The binder covers a patch of a thioredoxin family protein from Bacteroidota where helices, loops and a strand meet. Exposed aromatic rings and prolines make up much of this surface, with charged side chains among them. The binder is an antibody Fv, made of a heavy (VH) and a light (VL) variable domain. All structures and binding effects described here come from computation, not experiment.

Target sequence: MGDKTEPLLLLDFQATWCEPCKWSEPVMEQVLRHFGDRIVLEKIDIDKFPERAREFHVLSVPTFVLLRDGKEIWRYRGFDSAPAMIRMMEPLLSV

Starting binder: VH: QVQLVQSGAELKKPGASVKLSCKASGYTFTDYGISWVKQATGQGLEWIGEILPFYDQTYYNEKFKGRATLTADKSTSTAYMELRSLRSEDSAVYFCARSNVPGIPDIWGTGTTVTVSS VL: DIQMTQSPSSLSASVGDRVTITCKASDHIFDYLAWYQQKPGQAPRLLISGADTLQTGVPSRFSGSGTGKDYTLTISSLQPEDFATYYCQQNFKRPLTFGGGTKVEIK

The predicted pose of the binder on its target:
Amino acid sequence: MGDKTEPLLLLDFQATWCEPCKWSEPVMEQVLRHFGDRIVLEKIDIDKFPERAREFHVLSVPTFVLLRDGKEIWRYRGFDSAPAMIRMMEPLLSV
Amino acid sequence: QVQLVQSGAELKKPGASVKLSCKASGYTFTDYGISWVKQATGQGLEWIGEILPFYDQTYYNEKFKGRATLTADKSTSTAYMELRSLRSEDSAVYFCARSNVPGIPDIWGTGTTVTVSS
Amino acid sequence: DIQMTQSPSSLSASVGDRVTITCKASDHIFDYLAWYQQKPGQAPRLLISGADTLQTGVPSRFSGSGTGKDYTLTISSLQPEDFATYYCQQNFKRPLTFGGGTKVEIK
């Protein structure tokens, strides 16, 4: 059973003034559909939760941070197309 | 290795149209966008627009909207830019470039020179 | 549209000099800024993305800094092959816009 059956946590650091964050929304919807129950997305507004952004040393938005058991295993500054994001993330989720 | 191979030089008369091609290789074509950038002789760079082949989505600089058309053929990994109603001011080198979303051209083609003369 | 203003428009410098090029956006672009090098007759080459992230294969003498509206490209020790025109470009908001360029001439 262990943590292999639990979804990984994907943090999505963003802000209301961030145009690229708005553009990333449909992309991330496709990514989430692809991975299904294997990941859970948590959106974090860096203006409302600046301590969370500081903890992860977030310097720009959007920034995605993938956690396994609370430990960062991957991050991506910005975003790409859904196929590109999936190709980057798939190896991390398949083991 | 990533390459963008652009079509050859074009000599056109005012009022004509031109369709430029940009064949991508060395990466999965639908993973990235293709931006088109104009550079007139002795001048800077001007973004014309971009196409996102995976999404069948195009974005245009308003300055070129109505005259430029961006398309892509996923089966041949080729992007196209058609520019209509050519004027002497359209004489320039036209680059295609692979870009991420939200848009940083990272790998550029060598450019296609378009000359519009009477 | 976000205007990008580069200065200076041109400069002359000697091999070994520290060269600084500035780029100012008309609105906040939140580090969504890239720097390109273009030599005569060639396509632009991406040097830096995200204001400060050096691209693979770009010499470490190139660096980027800045935030908000004000950004800087620095060449710490100018080399003969650095003769080129340099452009900044913002990718925060469409249409994507470039600075007017800075021509660097080697004495």
């Amino acid at each position: 059973m262990g943590d292999k059956t639990e979804p990984l946590l994907l943090l999505d650091f963003q802000a209301t003034w961030c145009e690229p964050c708005k553009w990333s929304e449909p992309v991330m919807e496709q990514v989430l559909r692809h991975f299904g129950d294997r990941i859970v997305l948590e959106k974090i507004d860096i203006d409302k939760f600046p301590e969370r952004a500081r903890e992860f040393h977030v310097l720009s938005v959007p920034t995605f941070v993938l956690l396994r058991d609370g430990k960062e295993i991957w991050r991506y500054r910005g975003f790409d197309s859904a196929p590109a994001m999936i190709r980057m993330m798939e190896p991390l989720l398949s083991v | 290795q990533v390459q963008l191979v652009q079509s050859g030089a074009e000599l056109k008369k005012p009022g004509a149209s031109v369709k430029l091609s940009c064949k991508a290789s060395g990466y999965t074509f639908t993973d990235y966008g293709i931006s088109w950038v104009k550079q007139a002789t002795g001048q800077g760079l001007e973004w014309i627009g971009e196409i996102l082949p995976f999404y069948d989505q195009t974005y245009y600089n308003e300055k070129f909207k109505g005259r430029a058309t961006l398309t892509a053929d996923k089966s041949t990994s080729t992007a196209y830019m058609e520019l209509r109603s050519l004027r002497s001011e359209d004489s320039a080198v036209y680059f295609c470039a692979r870009s991420n979303v939200p848009g940083i051209p990272d790998i550029w083609g060598t450019g296609t020179t378009v000359t519009v003369s009477s | 549209d976000i205007q990008m203003t580069q200065s200076p428009s041109s400069l002359s410098a000697s091999v070994g000099d520290r060269v600084t090029i500035t780029c100012k956006a008309s609105d906040h672009i939140f580090d969504y800024l890239a720097w390109y090098q273009q030599k005569p007759g060639q396509a632009p080459r991406l040097l830096i993305s995200g204001a400060d992230t050096l691209q693979t294969g770009v010499p470490s003498r190139f660096s980027g800094s800045g935030t908000g509206k004000d950004y800087t490209l620095t060449i710490s020790s100018l080399q003969p092959e650095d003769f080129a025109t340099y452009y900044c470009q913002q990718n925060f908001k469409r249409p994507l816009t470039f600075g007017g360029g800075t021509k660097v001439e080697i004495k």

Numbering runs sequentially along each chain and follows no antibody scheme. Binder residues are marked VH or VL, and unmarked residues belong to the target. At the outset, VH lies over Trp23, Gln30 and the stretch from Phe79 to Arg87, while VL reaches Trp17 to Pro20, Trp23, Val61 and Arg77. Each design is made from the baseline, the best binder so far, and compared with it.

The first design changes VH Thr30 to Leu in CDR-H1 and VL Lys93 to Gly in CDR-L3. The original residues only graze Ser81 and Trp23, respectively. Swapping in this pair is predicted to leave a much weaker binder. No reliable pose emerges. Glycine may loosen CDR-L3, but the two effects cannot be separated.

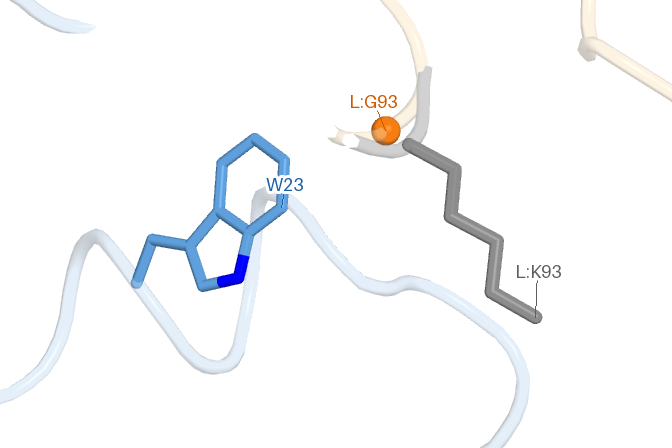
VL Lys93 to Gly near Trp23, overlaid on the earlier pose, with the old side chain gray, the new residue orange and the target blue. These views use one predicted model apiece and draw its polar contacts as dashes; some don't hold up in repeat predictions, and the text doesn't count them.

The next design changes VL Asp31 to Glu in CDR-L1 and VL Lys93 to Arg. The aspartate brushes Leu59 and Arg77, and the lysine brushes Trp23. In the prediction, this variant seems to bind less strongly than the baseline. Its pose is uncertain. Both mutations preserve charge, so side-chain length or shape may matter.

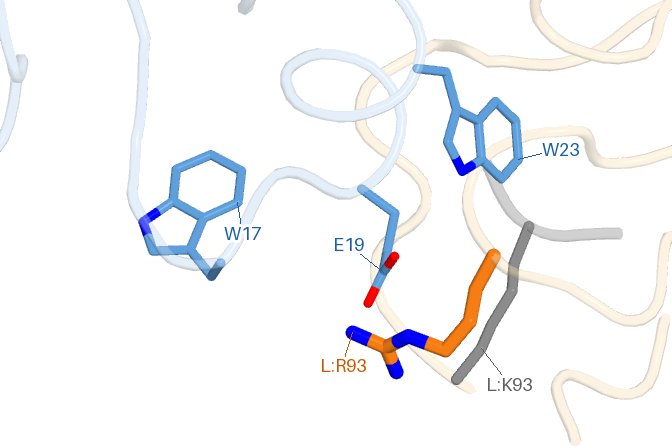
VL Lys93 to Arg, with Trp17, Glu19 and Trp23.

VL Asn91 to Phe alters a CDR-L3 residue in slight contact with Trp23. Adding this mutation should make predicted binding far weaker. The complex has no dependable pose. A bulky ring may not fit where the small polar residue supports the loop.

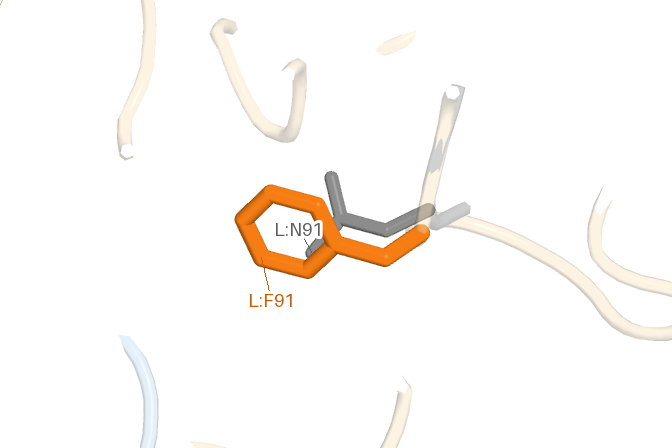
VL Asn91 to Phe, with no target residue close enough to draw.

VH Phe54 to Met replaces a CDR-H2 ring that rests against Gln30 and Pro83. The binder with methionine is expected to bind more avidly than the baseline, and it becomes the new baseline. The methionine makes no lasting contact. VH Tyr55 moves from Ser81 to Pro26, and VH Asp31 loses its hydrogen bond to Ser81 and salt bridge to Arg87. The binder appears to resettle, but these contacts do not explain the gain.

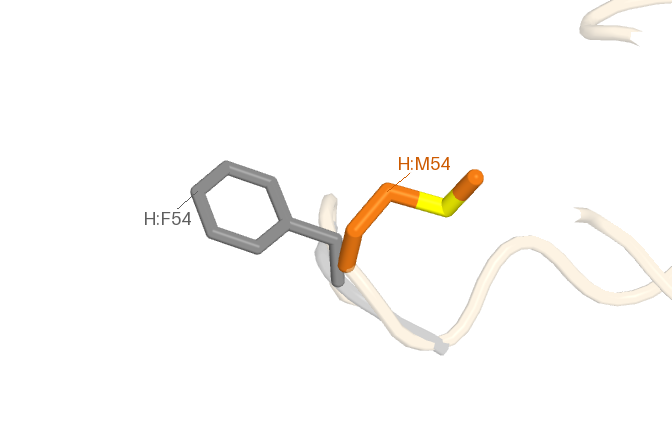
VH Phe54 to Met, with the old binder overlaid on the new pose and no target residue near enough to draw.

The following design combines VL Phe30 to Tyr in CDR-L1 with VL Gly50 to Tyr in CDR-L2. The phenylalanine lies against Trp17, while the glycine no longer holds its initial hydrogen bond to Arg77. Predicted affinity rises, and both mutations are kept. VL Tyr30 stays on Trp17. VL Tyr50 rests against Arg77, bonds to it through its own backbone, and hydrogen-bonds to the backbone of Phe79. Filling empty space with a ring that can also form hydrogen bonds is a plausible reason, though neither mutation is tested alone.

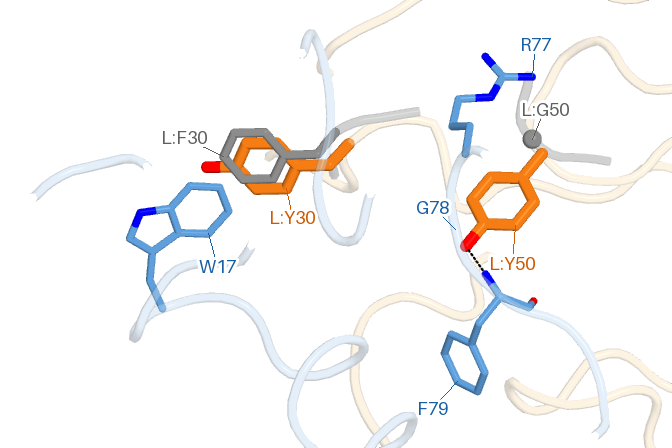
VL Gly50 to Tyr and VL Phe30 to Tyr, with Trp17, Arg77, Gly78 and Phe79.

Three mutations come together next: VH Pro53 to Leu, VH Met54 to Tyr and VH Asn100 to Gly. The first two sites make no stable contact, while the CDR-H3 asparagine hydrogen-bonds to Asp80. Introducing the trio increases computed affinity, and all three enter the baseline. VH Tyr54 lies across Pro26, Val27 and Gln30, VH Leu53 stays off the target, and VH Gly100 skims Val27 and Ser81. VH Val101 gains contact with Asp80, and VL Thr53 bonds to Arg77, while VL Lys93 leaves Glu19. The tyrosine's broad contact with the helix may contribute, but the gain belongs to the set.

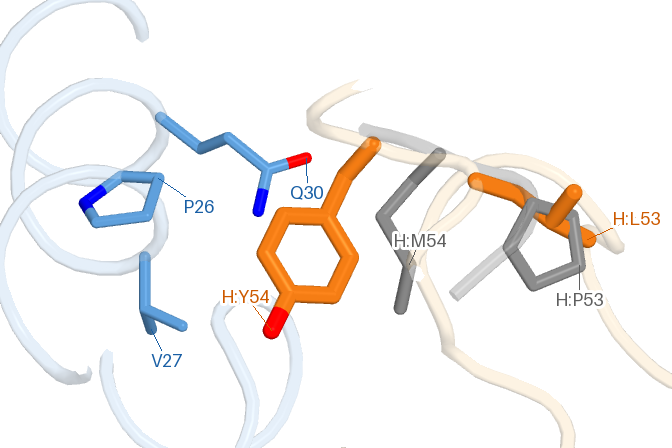
VH Met54 to Tyr and VH Pro53 to Leu, with Pro26, Val27 and Gln30.

Within CDR-H3, the next design changes VH Gly100 to Ala and VH Val101 to Tyr. The glycine skims Val27 and Ser81, and the valine sits against Phe79 and Asp80. Swapping in these residues is expected to give a far weaker binder. The tyrosine keeps the valine's partners, the alanine grazes Asp80 and Ser81, and VL Lys93 regains Glu19. These contacts offer no clear explanation, although the ring may be too large for the valine's place.

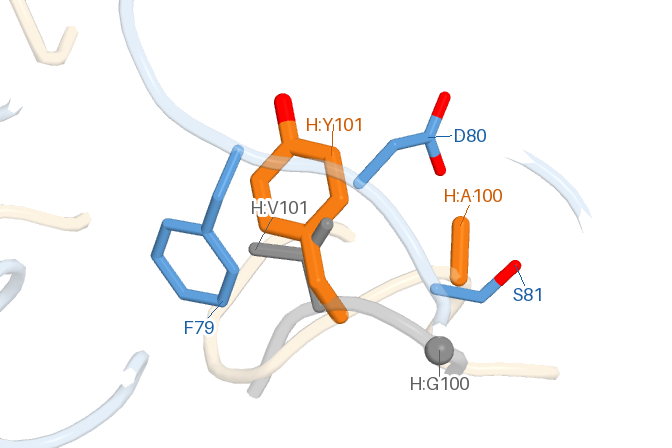
VH Val101 to Tyr and VH Gly100 to Ala, with Phe79, Asp80 and Ser81.

VH Tyr55 to Arg is paired with VL Arg94 to Pro. The original residues lie against Pro26 and Trp23, respectively. This variant appears, by prediction, to bind less strongly than the baseline. Both contacts persist, and VH Arg55 adds a salt bridge to Glu29. VH Pro102 reaches Val27 and VL Leu96 settles against Trp23, while VL Thr53 loses its bond to Arg77. The added contacts may not make up for losing a ring on Pro26 or an arginine on Trp23.

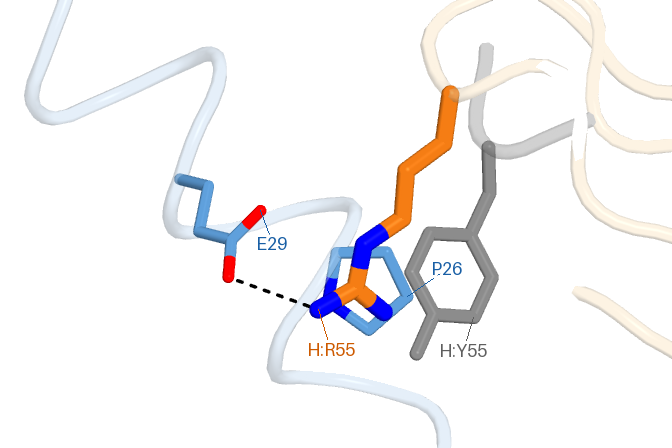
VH Tyr55 to Arg, with Pro26 and Glu29.

VL Leu96 to Val shortens a CDR-L3 side chain that just reaches Trp23. Adding this mutation should tighten binding in the model, so it is carried forward. The valine has no persistent target contact, and the bond from VL Thr53 to Arg77 disappears. The contacts leave the improvement unexplained; a smaller residue may let the loops settle more comfortably.

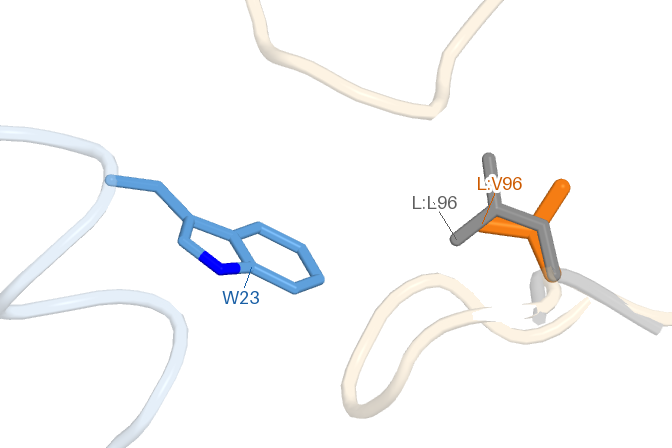
VL Leu96 to Val, with Trp23.

VL Thr53 to Asp puts a negative charge at a CDR-L2 site in marginal contact with Arg77. The resulting binder is expected to bind about as avidly as the baseline, which is retained. The aspartate forms a salt bridge with Arg77. That arginine already pairs with VL Asp52, so another acid may gain no more than it costs in shed water.

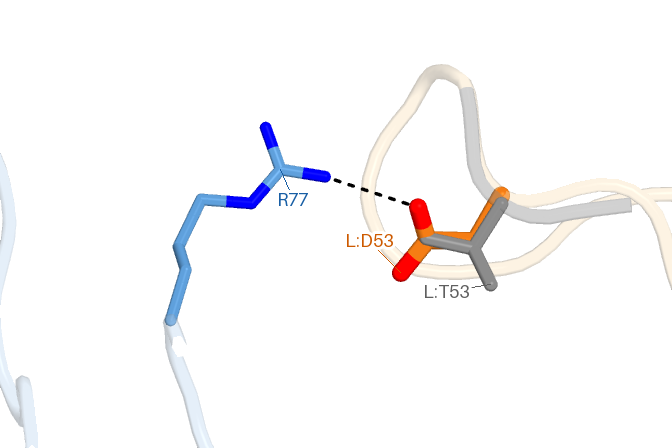
VL Thr53 to Asp, with Arg77.

The next design changes VL Tyr32 to Phe and VL Asp52 to Asn. The tyrosine contacts Pro20 and hydrogen-bonds to the Val61 backbone, while the aspartate forms its salt bridge with Arg77. Computed affinity increases, making this the baseline. VL Phe32 nestles against Cys18, Pro20 and Pro62, and VL Asn52 hydrogen-bonds to Arg77. VL Tyr50 gives up a bond to Ser60 and takes over the one to Val61. The pair may work because a nonpolar ring suits the prolines while the backbone keeps a polar partner.

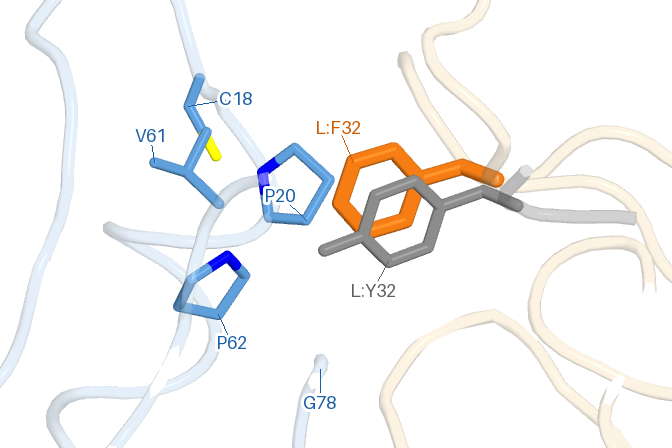
VL Tyr32 to Phe, with Cys18, Pro20, Val61, Pro62 and Gly78.

VL Tyr50 to Ser comes with VL Arg94 to Lys. The tyrosine bonds to Val61 and covers Arg77 and Gly78, and the arginine lies against Trp23. Introducing both sharply decreases predicted affinity. The serine makes no sustained contact, VL Phe32 loses Cys18 and Pro62, and VH Tyr32 loses Ser81. The lysine retains Trp23 and bonds through its backbone to Glu19, and new contacts form elsewhere with Glu19, Pro26 and Val27. These probably cannot replace the ring's contacts, although the lysine may also be costly.

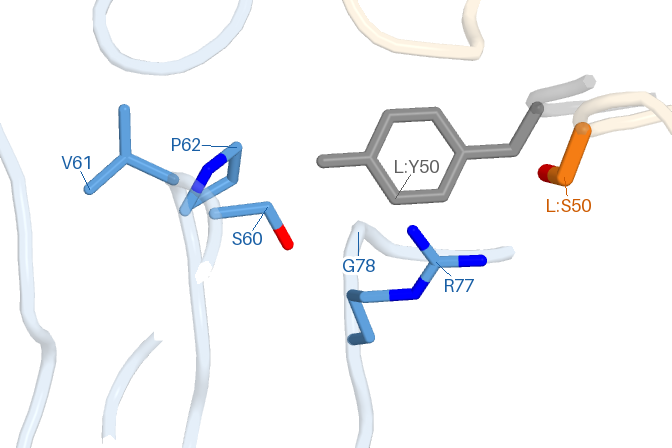
VL Tyr50 to Ser, with Ser60, Val61, Pro62, Arg77 and Gly78.

Another design changes VL Tyr30 to Gln and VL Phe92 to Tyr. Both original rings contact Trp17, and the CDR-L3 phenylalanine also meets Pro20. Swapping in this pair is predicted to produce a much weaker binder. The glutamine still touches Trp17, but VL Tyr92 keeps only Pro20. VL contacts with Cys18, Val61 and Arg77 are lost, while VH Pro102 gains Val27. Leaving Trp17 without an aromatic partner may unseat the light chain.

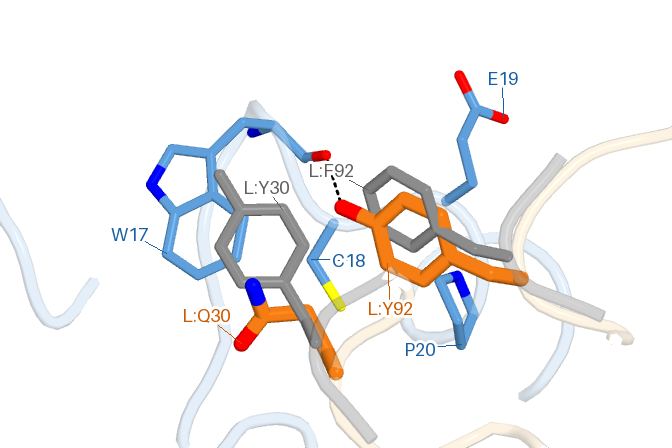
VL Phe92 to Tyr and VL Tyr30 to Gln, with Trp17, Cys18, Glu19 and Pro20.

The following design combines VH Tyr54 to Leu, VH Pro102 to Lys and VL Asp31 to Gln. The tyrosine covers Pro26, Val27 and Gln30, the proline meets Trp23 and Phe79, and the aspartate now forms a salt bridge with Arg77. The variant seems to bind far less strongly in the prediction. No trustworthy pose is found. A charged lysine probably suits the aromatic patch poorly, but any of the three could contribute.

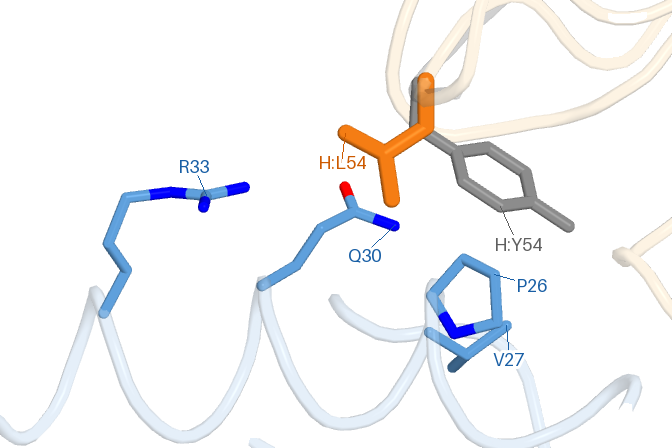
VH Tyr54 to Leu, overlaid on the earlier pose, with Pro26, Val27, Gln30 and Arg33.

VH Gly100 to Leu is joined by VL Phe92 to His. The glycine lightly touches Val27 and Ser81, and the phenylalanine rests on Trp17 and Pro20. Adding these mutations should greatly weaken modelled binding. The pose is unresolved. The smaller, more polar histidine may be a poor partner for those two rings, though the leucine cannot be ruled out.

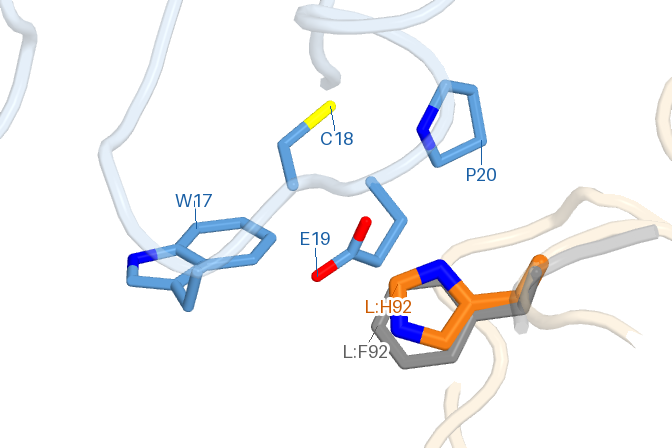
VL Phe92 to His, with Trp17, Cys18, Glu19 and Pro20.

VH Gly100 to Tyr alters that same lightly contacting site on its own. This binder is expected to bind about as avidly as the baseline, and the glycine stays. The tyrosine leans against Asp80, while VL Phe32 loses Cys18. The site evidently can accept a large residue, which suggests that bulk here does not alone explain the alanine and leucine designs.

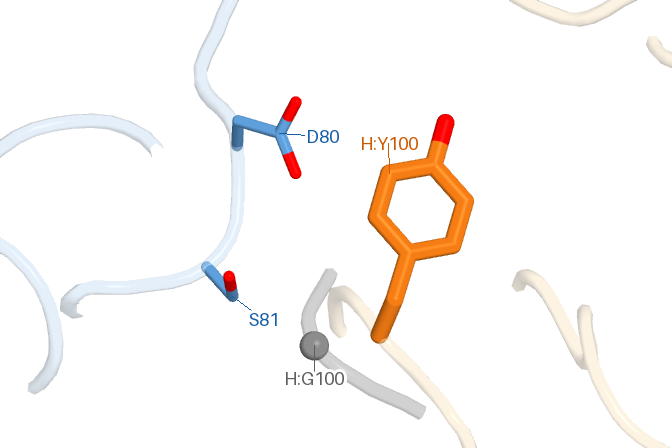
VH Gly100 to Tyr, with Asp80 and Ser81.

In CDR-L1, one design changes VL Tyr30 to Leu, VL Asp31 to Asn and VL Phe32 to Ser. The original residues respectively contact Trp17, pair with Arg77, and fit against Cys18, Pro20 and Pro62. Predicted affinity falls steeply. The model gives no credible pose. Removing two rings and a charge together probably strips away much of this loop's grip.

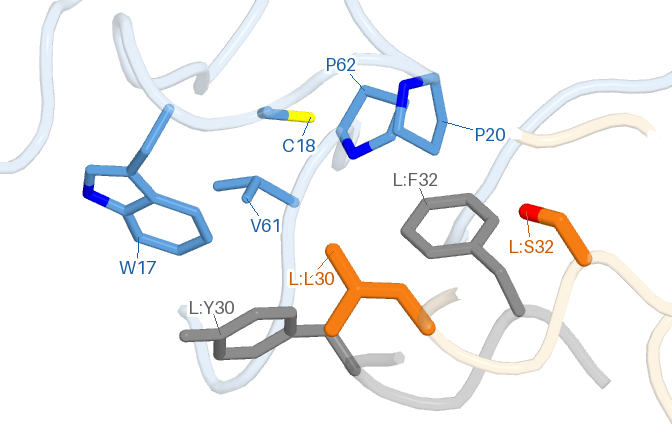
VL Phe32 to Ser and VL Tyr30 to Leu, with Trp17, Cys18, Pro20, Val61 and Pro62.

VL Arg94 to Ile replaces the side chain lying against Trp23. Introducing it greatly decreases computed affinity. Isoleucine still touches Trp23, so contact alone is not enough. Arginine's flat, charged end may suit the tryptophan ring especially well, an inference consistent with the poorer predictions for the proline and lysine designs.

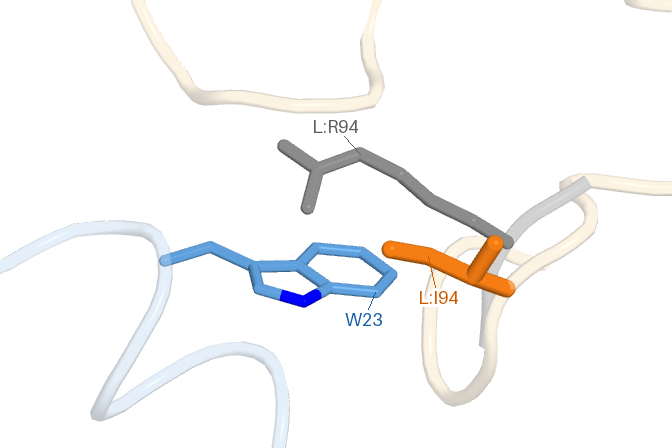
VL Arg94 to Ile, with Trp23.

The best design overall is the baseline established by VL Tyr32 to Phe and VL Asp52 to Asn. It also carries VH Leu53, VH Tyr54, VH Gly100, VL Tyr30, VL Tyr50 and VL Val96. Its interface is modelled with confidence, and it is predicted to bind far better than the starting binder.

Final binder: VH: QVQLVQSGAELKKPGASVKLSCKASGYTFTDYGISWVKQATGQGLEWIGEILLYYDQTYYNEKFKGRATLTADKSTSTAYMELRSLRSEDSAVYFCARSGVPGIPDIWGTGTTVTVSS VL: DIQMTQSPSSLSASVGDRVTITCKASDHIYDFLAWYQQKPGQAPRLLISYANTLQTGVPSRFSGSGTGKDYTLTISSLQPEDFATYYCQQNFKRPVTFGGGTKVEIK

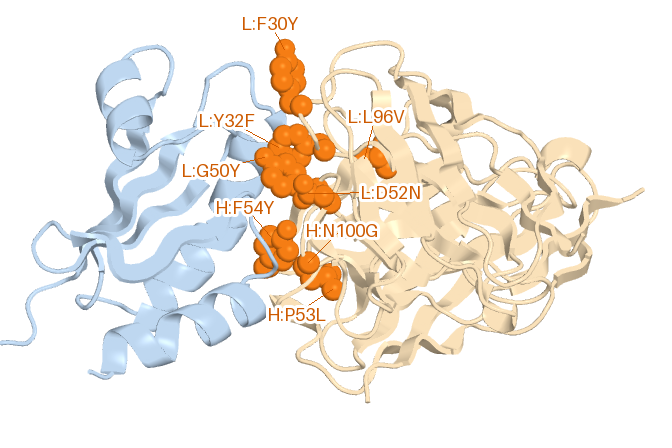
The final complex, with the target pale blue, the binder pale orange and side chains that differ from the start as orange spheres.

For this target, the predictions favor rings against its exposed tryptophans and prolines: VL Tyr30 and VL Phe92 on Trp17, VL Phe32 among Cys18, Pro20 and Pro62, and VH Tyr54 and VH Tyr55 along the helix at Pro26. VL Tyr50 supplies both a ring against Arg77 and a hydrogen bond to the Val61 backbone. Compact, nonpolar VH Val101 and VH Pro102 suit Phe79, while arginine is the preferred residue at VL position 94 beside Trp23. Arg77 takes polar partners in VL Asp31 and VL Asn52.

The predictions argue against bulk at VL position 91 and isoleucine at VL position 94. Less certainly, since those mutations come in groups, they disfavor shrinking the light chain's rings, making VL Phe92 more polar, or enlarging the tip of CDR-H3 at VH positions 101 and 102. An extra salt bridge is no assurance of tighter predicted binding here, where close fit seems to count for more.